The target is a cytoplasmic protein from Enterobacterales, or possibly one domain of it. The binder is an antibody Fv, with residues numbered sequentially along each of its heavy and light chains.

Target sequence: MTTHNTVPEYYNLESVYDERINPLMQQIIAICREHYMPMVASFAYENCEEKGHCYCTTALTFEGRHIKEFAEATSVIRGDPLFSAFTVMAGVKGQ

Starting design: VH: EVQLVESGGGLVQPGGSLRLSCAASGFTLSNRRLSWVRQAPGKGLEWVSLIYGSGSALYADSVKGRFIISRDNSKNTLYLQMNSLRAEDTAVYYCARGRPPLGFDVWGQGTTVTVSS VL: DIQLTQSPSFLSASVGDRVTITCRASQGIDFMLAWYQQKPGKAPKLLIYGGSFLASGVPSRFSGSGSGTEFKLTISSLQPEDFATYYCQQNNINYPPTFGQGTRLEIK

The site spans a helical stretch of the target, including acidic Glu14, Asp18 and Glu19, polar Gln26 and basic Arg33, along with strand residues such as Tyr45, Glu46 and Val88. All structures and binding outcomes here are predictions from modelled interfaces, not measurements. Each variant is built on the working design, the best one so far.

## Heavy 54, heavy 102 and light 49

Does putting tyrosine in place of heavy Ser54, tryptophan in place of heavy Leu102 and lysine in place of light Tyr49 raise, lower or preserve binding?

Result: It sharply lowers predicted binding. Ser54 hydrogen-bonds to target Glu19, Tyr49 rests against target Phe86, and Leu102 has no steady partner. The variant has no reliable pose, and the three effects cannot be separated.

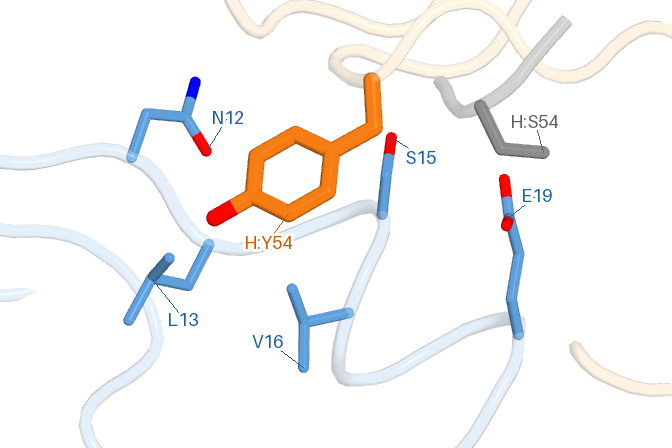
Tyrosine in place of heavy Ser54 near target Ser15 and Glu19, with the old side chain gray, the new one orange and target residues blue. In every panel, a dashed line is a polar contact in that particular model; the description keeps to bonds found in a majority of the models.

## Heavy 102

Where does glutamate in place of heavy Leu102 stand against the working design?

Result: Far behind in the prediction. The glutamate only grazes target Ala85, while heavy Pro101 and light Tyr49 lose contact with target Phe86. A charge may sit poorly beside this nonpolar patch.

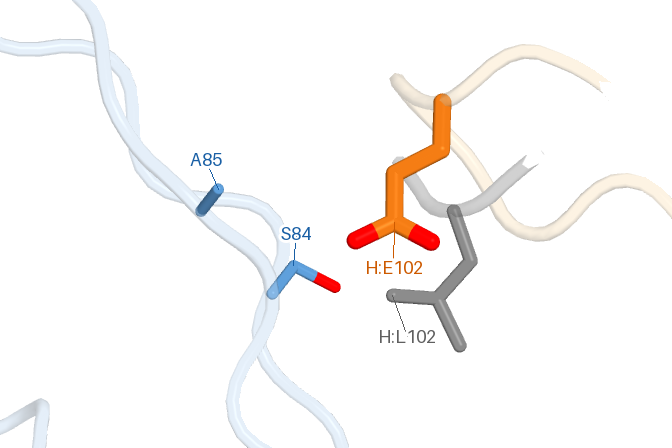
Glutamate in place of heavy Leu102, with target Ser84 and Ala85.

## Heavy 32, 52 and 99

With histidine in place of heavy Arg32, lysine in place of heavy Tyr52 and leucine in place of heavy Arg99, is the binder less sticky?

Result: Yes, it is predicted to be far less sticky. Arg32 forms salt bridges with target Glu14 and Glu46, Tyr52 leans on Glu19, and Arg99 brushes Glu14. Removing two arginines near acidic residues could be costly, but the variant's placement is uncertain and no swap is isolated.

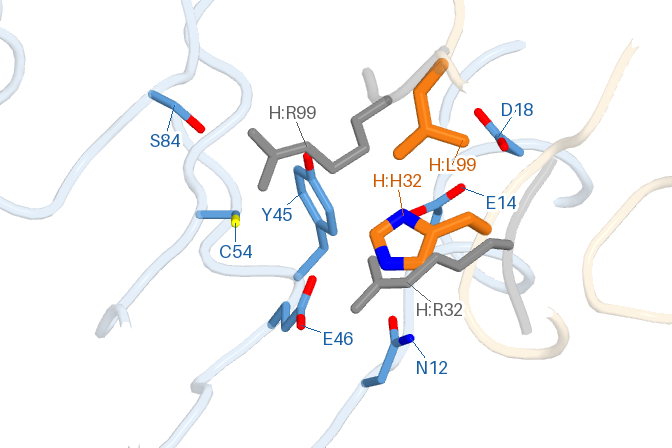
Histidine in place of heavy Arg32 and leucine in place of heavy Arg99, laid onto the earlier pose near target Glu14, Tyr45 and Glu46.

## Asparagine at heavy 33

Does asparagine in place of heavy Arg33 raise, lower or preserve binding?

Result: It greatly lowers modelled binding. The arginine makes a salt bridge with target Asp18 and a backbone hydrogen bond to Glu14. No dependable pose emerges with asparagine, which probably lacks both the reach and the charge to pair with Asp18.

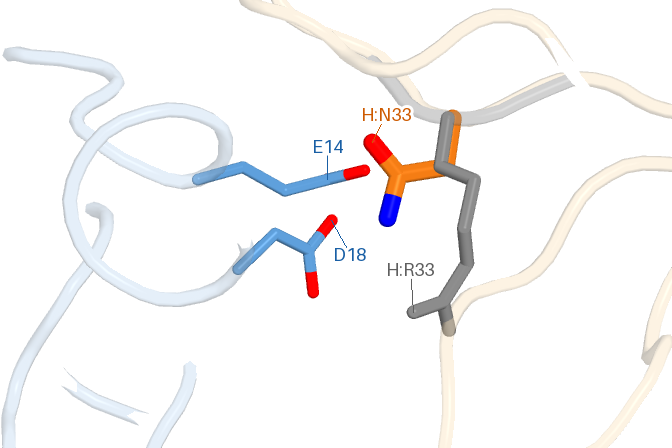
Asparagine in place of heavy Arg33, laid onto the earlier pose beside target Glu14 and Asp18.

## Histidine at heavy 33

How does histidine in place of heavy Arg33 compare with the working design?

Result: Far behind, as computed. Again the complex cannot be placed with confidence. Histidine is shorter than arginine and mostly neutral, so it is likely a poor partner for target Asp18.

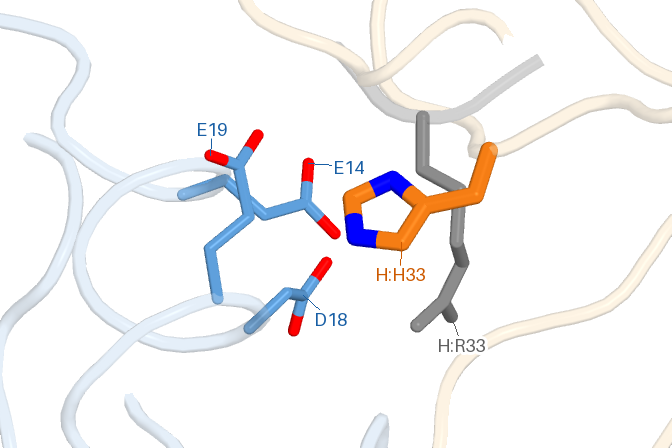
Histidine in place of heavy Arg33, with target Glu14, Asp18 and Glu19.

## Heavy 99

Does histidine in place of heavy Arg99 make the binder less sticky?

Result: Yes, much less in the model, with no convincing pose. Arg99 only skims target Glu14, Tyr45, Cys54 and Ser84, so its contacts don't explain the size of the drop. Its charge may matter near Glu14.

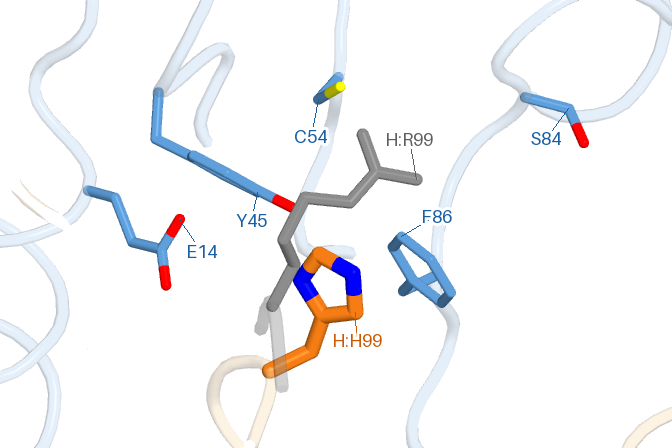
Histidine in place of heavy Arg99, with target Glu14, Tyr45, Cys54 and Ser84.

## Heavy 32, heavy 54 and light 49

What happens to binding with tryptophan in place of heavy Arg32, asparagine in place of heavy Ser54 and phenylalanine in place of light Tyr49?

Result: Predicted binding falls steeply. The original residues engage target Glu14 and Glu46, Glu19, and Phe86, respectively, while the variant's pose is unresolved. Tryptophan cannot form arginine's salt bridges, though the other swaps may contribute.

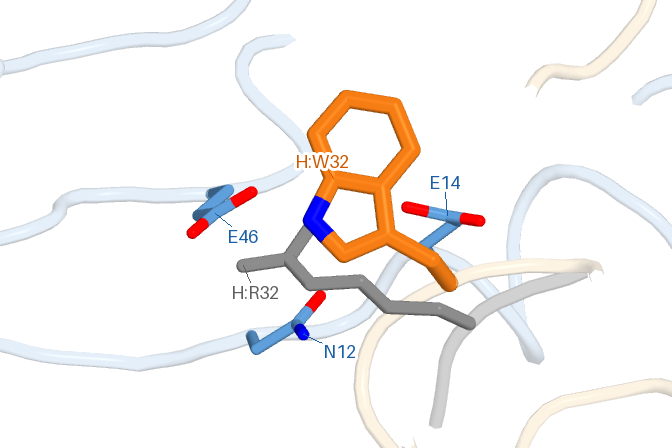
Tryptophan in place of heavy Arg32, laid onto the earlier pose near target Asn12, Glu14 and Glu46.

## Heavy 30, heavy 54 and light 31

Where does a variant with asparagine in place of heavy Ser30, isoleucine in place of heavy Ser54 and leucine in place of light Phe31 stand?

Result: Far behind the working design in predicted binding, and without a trustworthy pose. Ser30 bonds to target Asn12 through its backbone. Isoleucine lacks Ser54's hydroxyl for target Glu19, and leucine offers less surface than Phe31 to target Val88 and Ala90. Any of the swaps could be responsible.

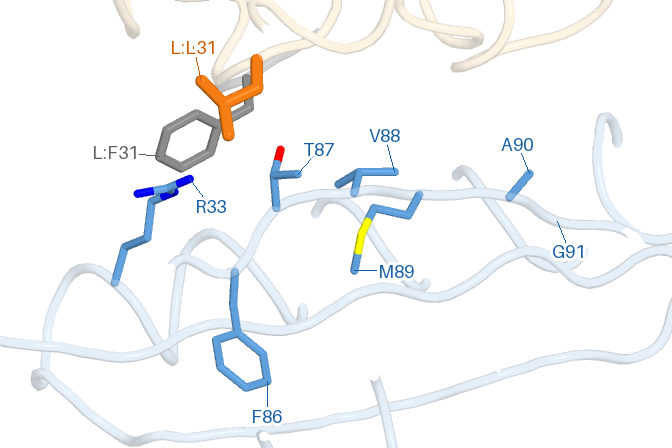
Leucine in place of light Phe31, with target Arg33, Val88 and Ala90.

## Heavy 32, light 31 and light 93

Is the binder less sticky with histidine in place of heavy Arg32, leucine in place of light Phe31 and asparagine in place of light Ile93?

Result: Yes, it is expected to be far less sticky. Ile93 nestles against target Asn22, Pro23 and Gln26, where a polar asparagine might fit less well. But Arg32's charge and Phe31's ring go too, and the uncertain pose cannot tell these effects apart.

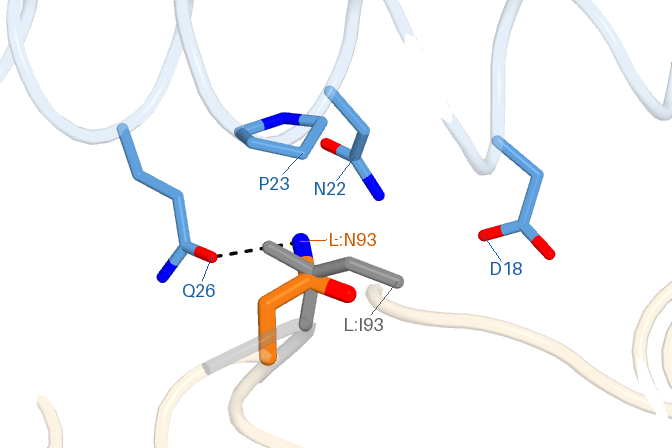
Asparagine in place of light Ile93, with target Asn22, Pro23 and Gln26.

## Light 30

Does glycine in place of light Asp30 raise, lower or preserve binding?

Result: It lowers predicted binding. The aspartate forms a salt bridge with target Arg33, whereas glycine makes no lasting contact. Losing that charge pair is the likely cost.

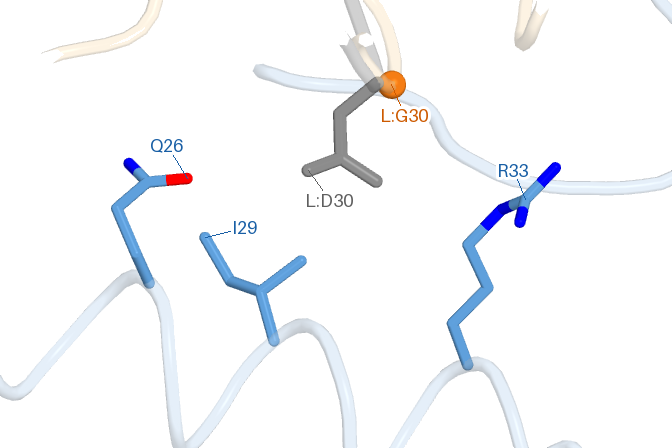
Glycine in place of light Asp30, with target Gln26, Ile29 and Arg33.

## Heavy 100

How does aspartate in place of heavy Pro100 rank against the working design?

Result: Far behind, by the model's estimate. The proline tucks against target Glu14, Tyr17, Asp18 and Tyr45, and its backbone hydrogen-bonds to Tyr45. The variant has no well-defined pose. Aspartate may repel the nearby acids, and removing proline may loosen the loop.

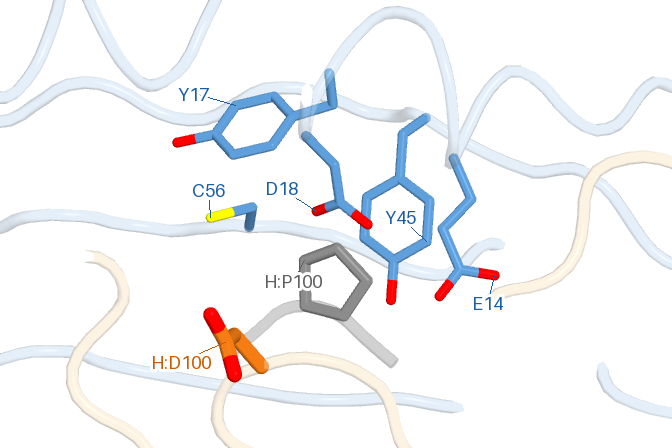
Aspartate in place of heavy Pro100, with target Glu14, Tyr17, Asp18 and Tyr45.

## Heavy 32, heavy 100 and light 94

Does stickiness drop with tyrosine in place of each of heavy Arg32, heavy Pro100 and light Asn94?

Result: Yes, the predicted drop is large. Asn94 only brushes target Gln26, but the other swaps remove Arg32's salt-bridging charge and Pro100's compact ring. Crowding is possible, though with three swaps and no reliable pose the cause stays open.

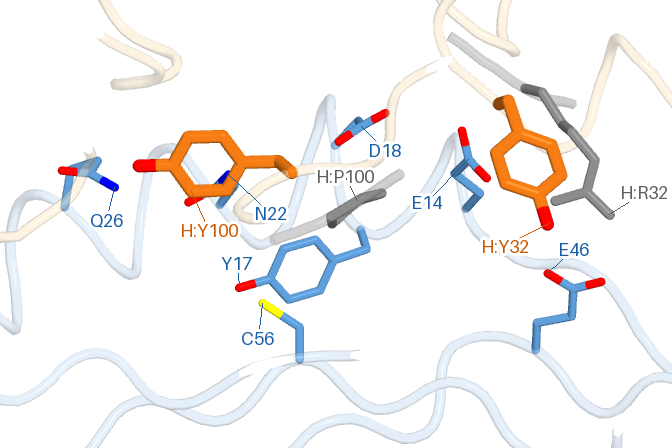
Tyrosines in place of heavy Pro100 and Arg32, laid onto the earlier pose near target Glu14, Tyr17, Asp18 and Glu46.

## Heavy 30, light 32 and light 92

Does putting isoleucine in place of heavy Ser30, phenylalanine in place of light Met32 and valine in place of light Asn92 raise, lower or preserve binding?

Result: It raises predicted binding, and this variant becomes the working design. Phe32 presses against target Gln26, which methionine only grazed. Ile30 keeps the backbone bond to target Asn12, and Val92, like the asparagine, just reaches Gln26.

Elsewhere, heavy Asn31 and Arg99 gain hydrogen bonds to target Ser15 and Tyr45, respectively. Heavy Arg32 loses its packing against target Glu14, and heavy Pro101 and light Tyr49 leave target Phe86. The broad new ring may help, but the credit belongs to the set.

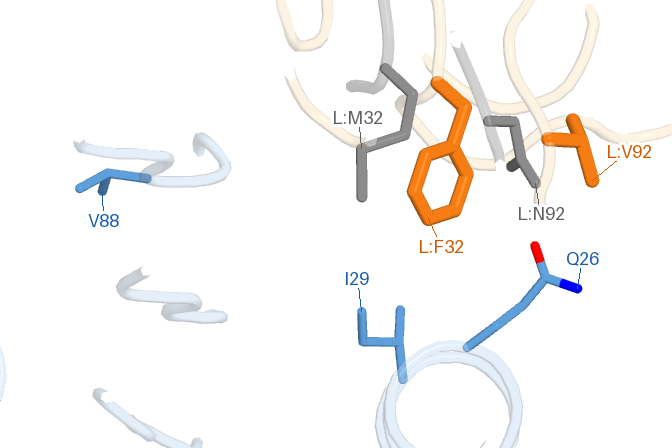
Phenylalanine in place of light Met32 and valine in place of light Asn92, with target Gln26, Ile29 and Val88.

## Light 53

Where does serine in place of light Phe53 stand against the new working design?

Result: Ahead in the prediction, so the swap is carried forward. The ring lies against target Val88 and Met89, while serine only skims these and Thr87. Meanwhile, light Phe31 gains packing against target Arg33. The smaller side chain may let the light chain settle more favorably.

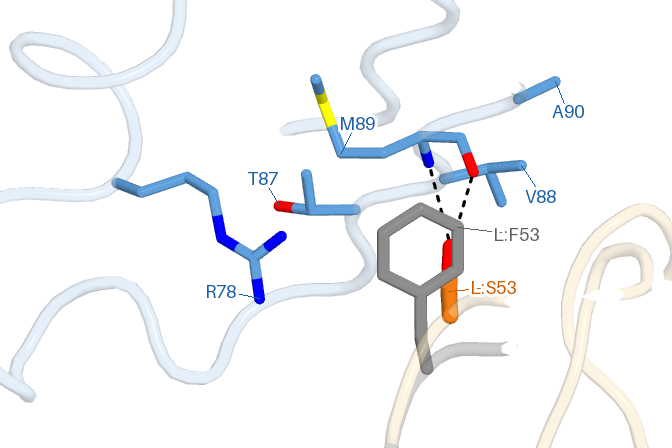
Serine in place of light Phe53, with target Thr87, Val88 and Met89.

## Glutamate at heavy 33

With glutamate in place of heavy Arg33, does the binder become less sticky?

Result: Yes, far less in the calculation, and its pose is uncertain. Arg33 now both packs and pairs with target Asp18, which glutamate would probably repel. The neutral replacements also fared badly, so losing the long, positive side chain may be cost enough.

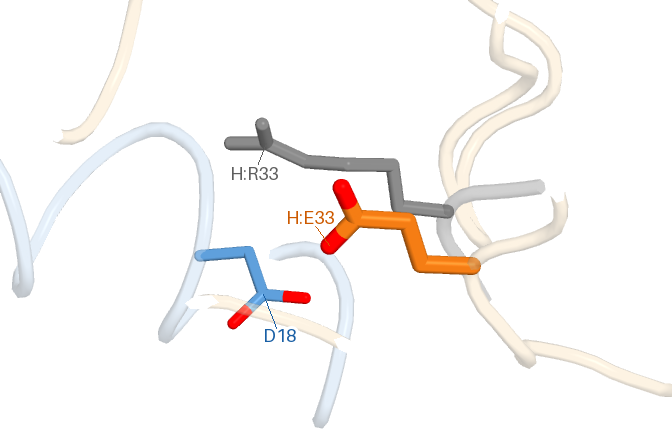
Glutamate in place of heavy Arg33, beside target Asp18.

## Heavy 52

Does serine in place of heavy Tyr52 raise, lower or preserve binding?

Result: It strongly lowers predicted binding. Serine trades the ring's packing against target Glu19 for a hydrogen bond, and the heavy Gly53 backbone bonds there too. Heavy Arg32 regains packing against target Glu14, and heavy Arg99 gains a salt bridge to target Asp18.

However, heavy Arg33 loses its packing and salt bridge with Asp18, and heavy Asn31 loses a hydrogen bond to target Ser15. The ring may help hold that arrangement in place.

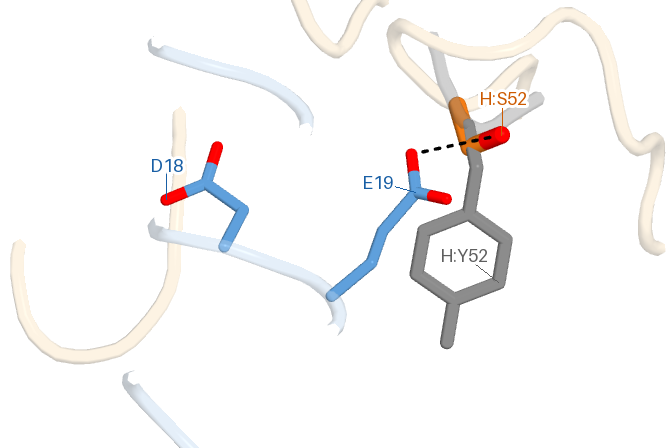
Serine in place of heavy Tyr52, with target Asp18 and Glu19.

## What this target wants

The best design overall carries heavy Ile30 and light Phe32, Ser53 and Val92. It is predicted to bind far better than the start, with moderate confidence in its interface.

Final design: VH: EVQLVESGGGLVQPGGSLRLSCAASGFTLINRRLSWVRQAPGKGLEWVSLIYGSGSALYADSVKGRFIISRDNSKNTLYLQMNSLRAEDTAVYYCARGRPPLGFDVWGQGTTVTVSS VL: DIQLTQSPSFLSASVGDRVTITCRASQGIDFFLAWYQQKPGKAPKLLIYGGSSLASGVPSRFSGSGSGTEFKLTISSLQPEDFATYYCQQNVINYPPTFGQGTRLEIK

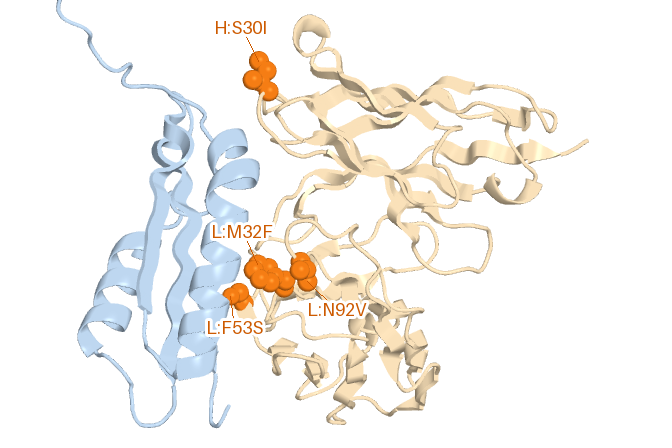
The final complex, with the target pale blue, the binder pale orange and side chains that differ from the start as orange spheres.

The predictions favor long, positive side chains facing the target's acids. In the final model, heavy Arg33 pairs with target Asp18, heavy Arg99 with Glu14, and heavy Arg32 with Glu14 and Glu46. Single swaps support Arg33 and Arg99, while Arg32 changes only alongside other residues. They also favor heavy Tyr52 against target Glu19, heavy Pro100 over aspartate, and acidic light Asp30 opposite target Arg33. Heavy Asn31 and Ser54 add hydrogen bonds to target Ser15 and Glu19, respectively.

Nonpolar light-chain residues complete the modelled interface, though none is tested alone: Phe31 against target Ile29, Arg33, Leu60 and Val92, Phe32 against Gln26, and Ile93 against Asn22, Pro23 and Gln26. At light 53, small serine is preferred to phenylalanine.

The predictions argue against replacing the interface arginines, placing acids at heavy 33, 100 or 102, and giving up the heavy Tyr52 ring for a small polar residue, even one that brings new hydrogen bonds.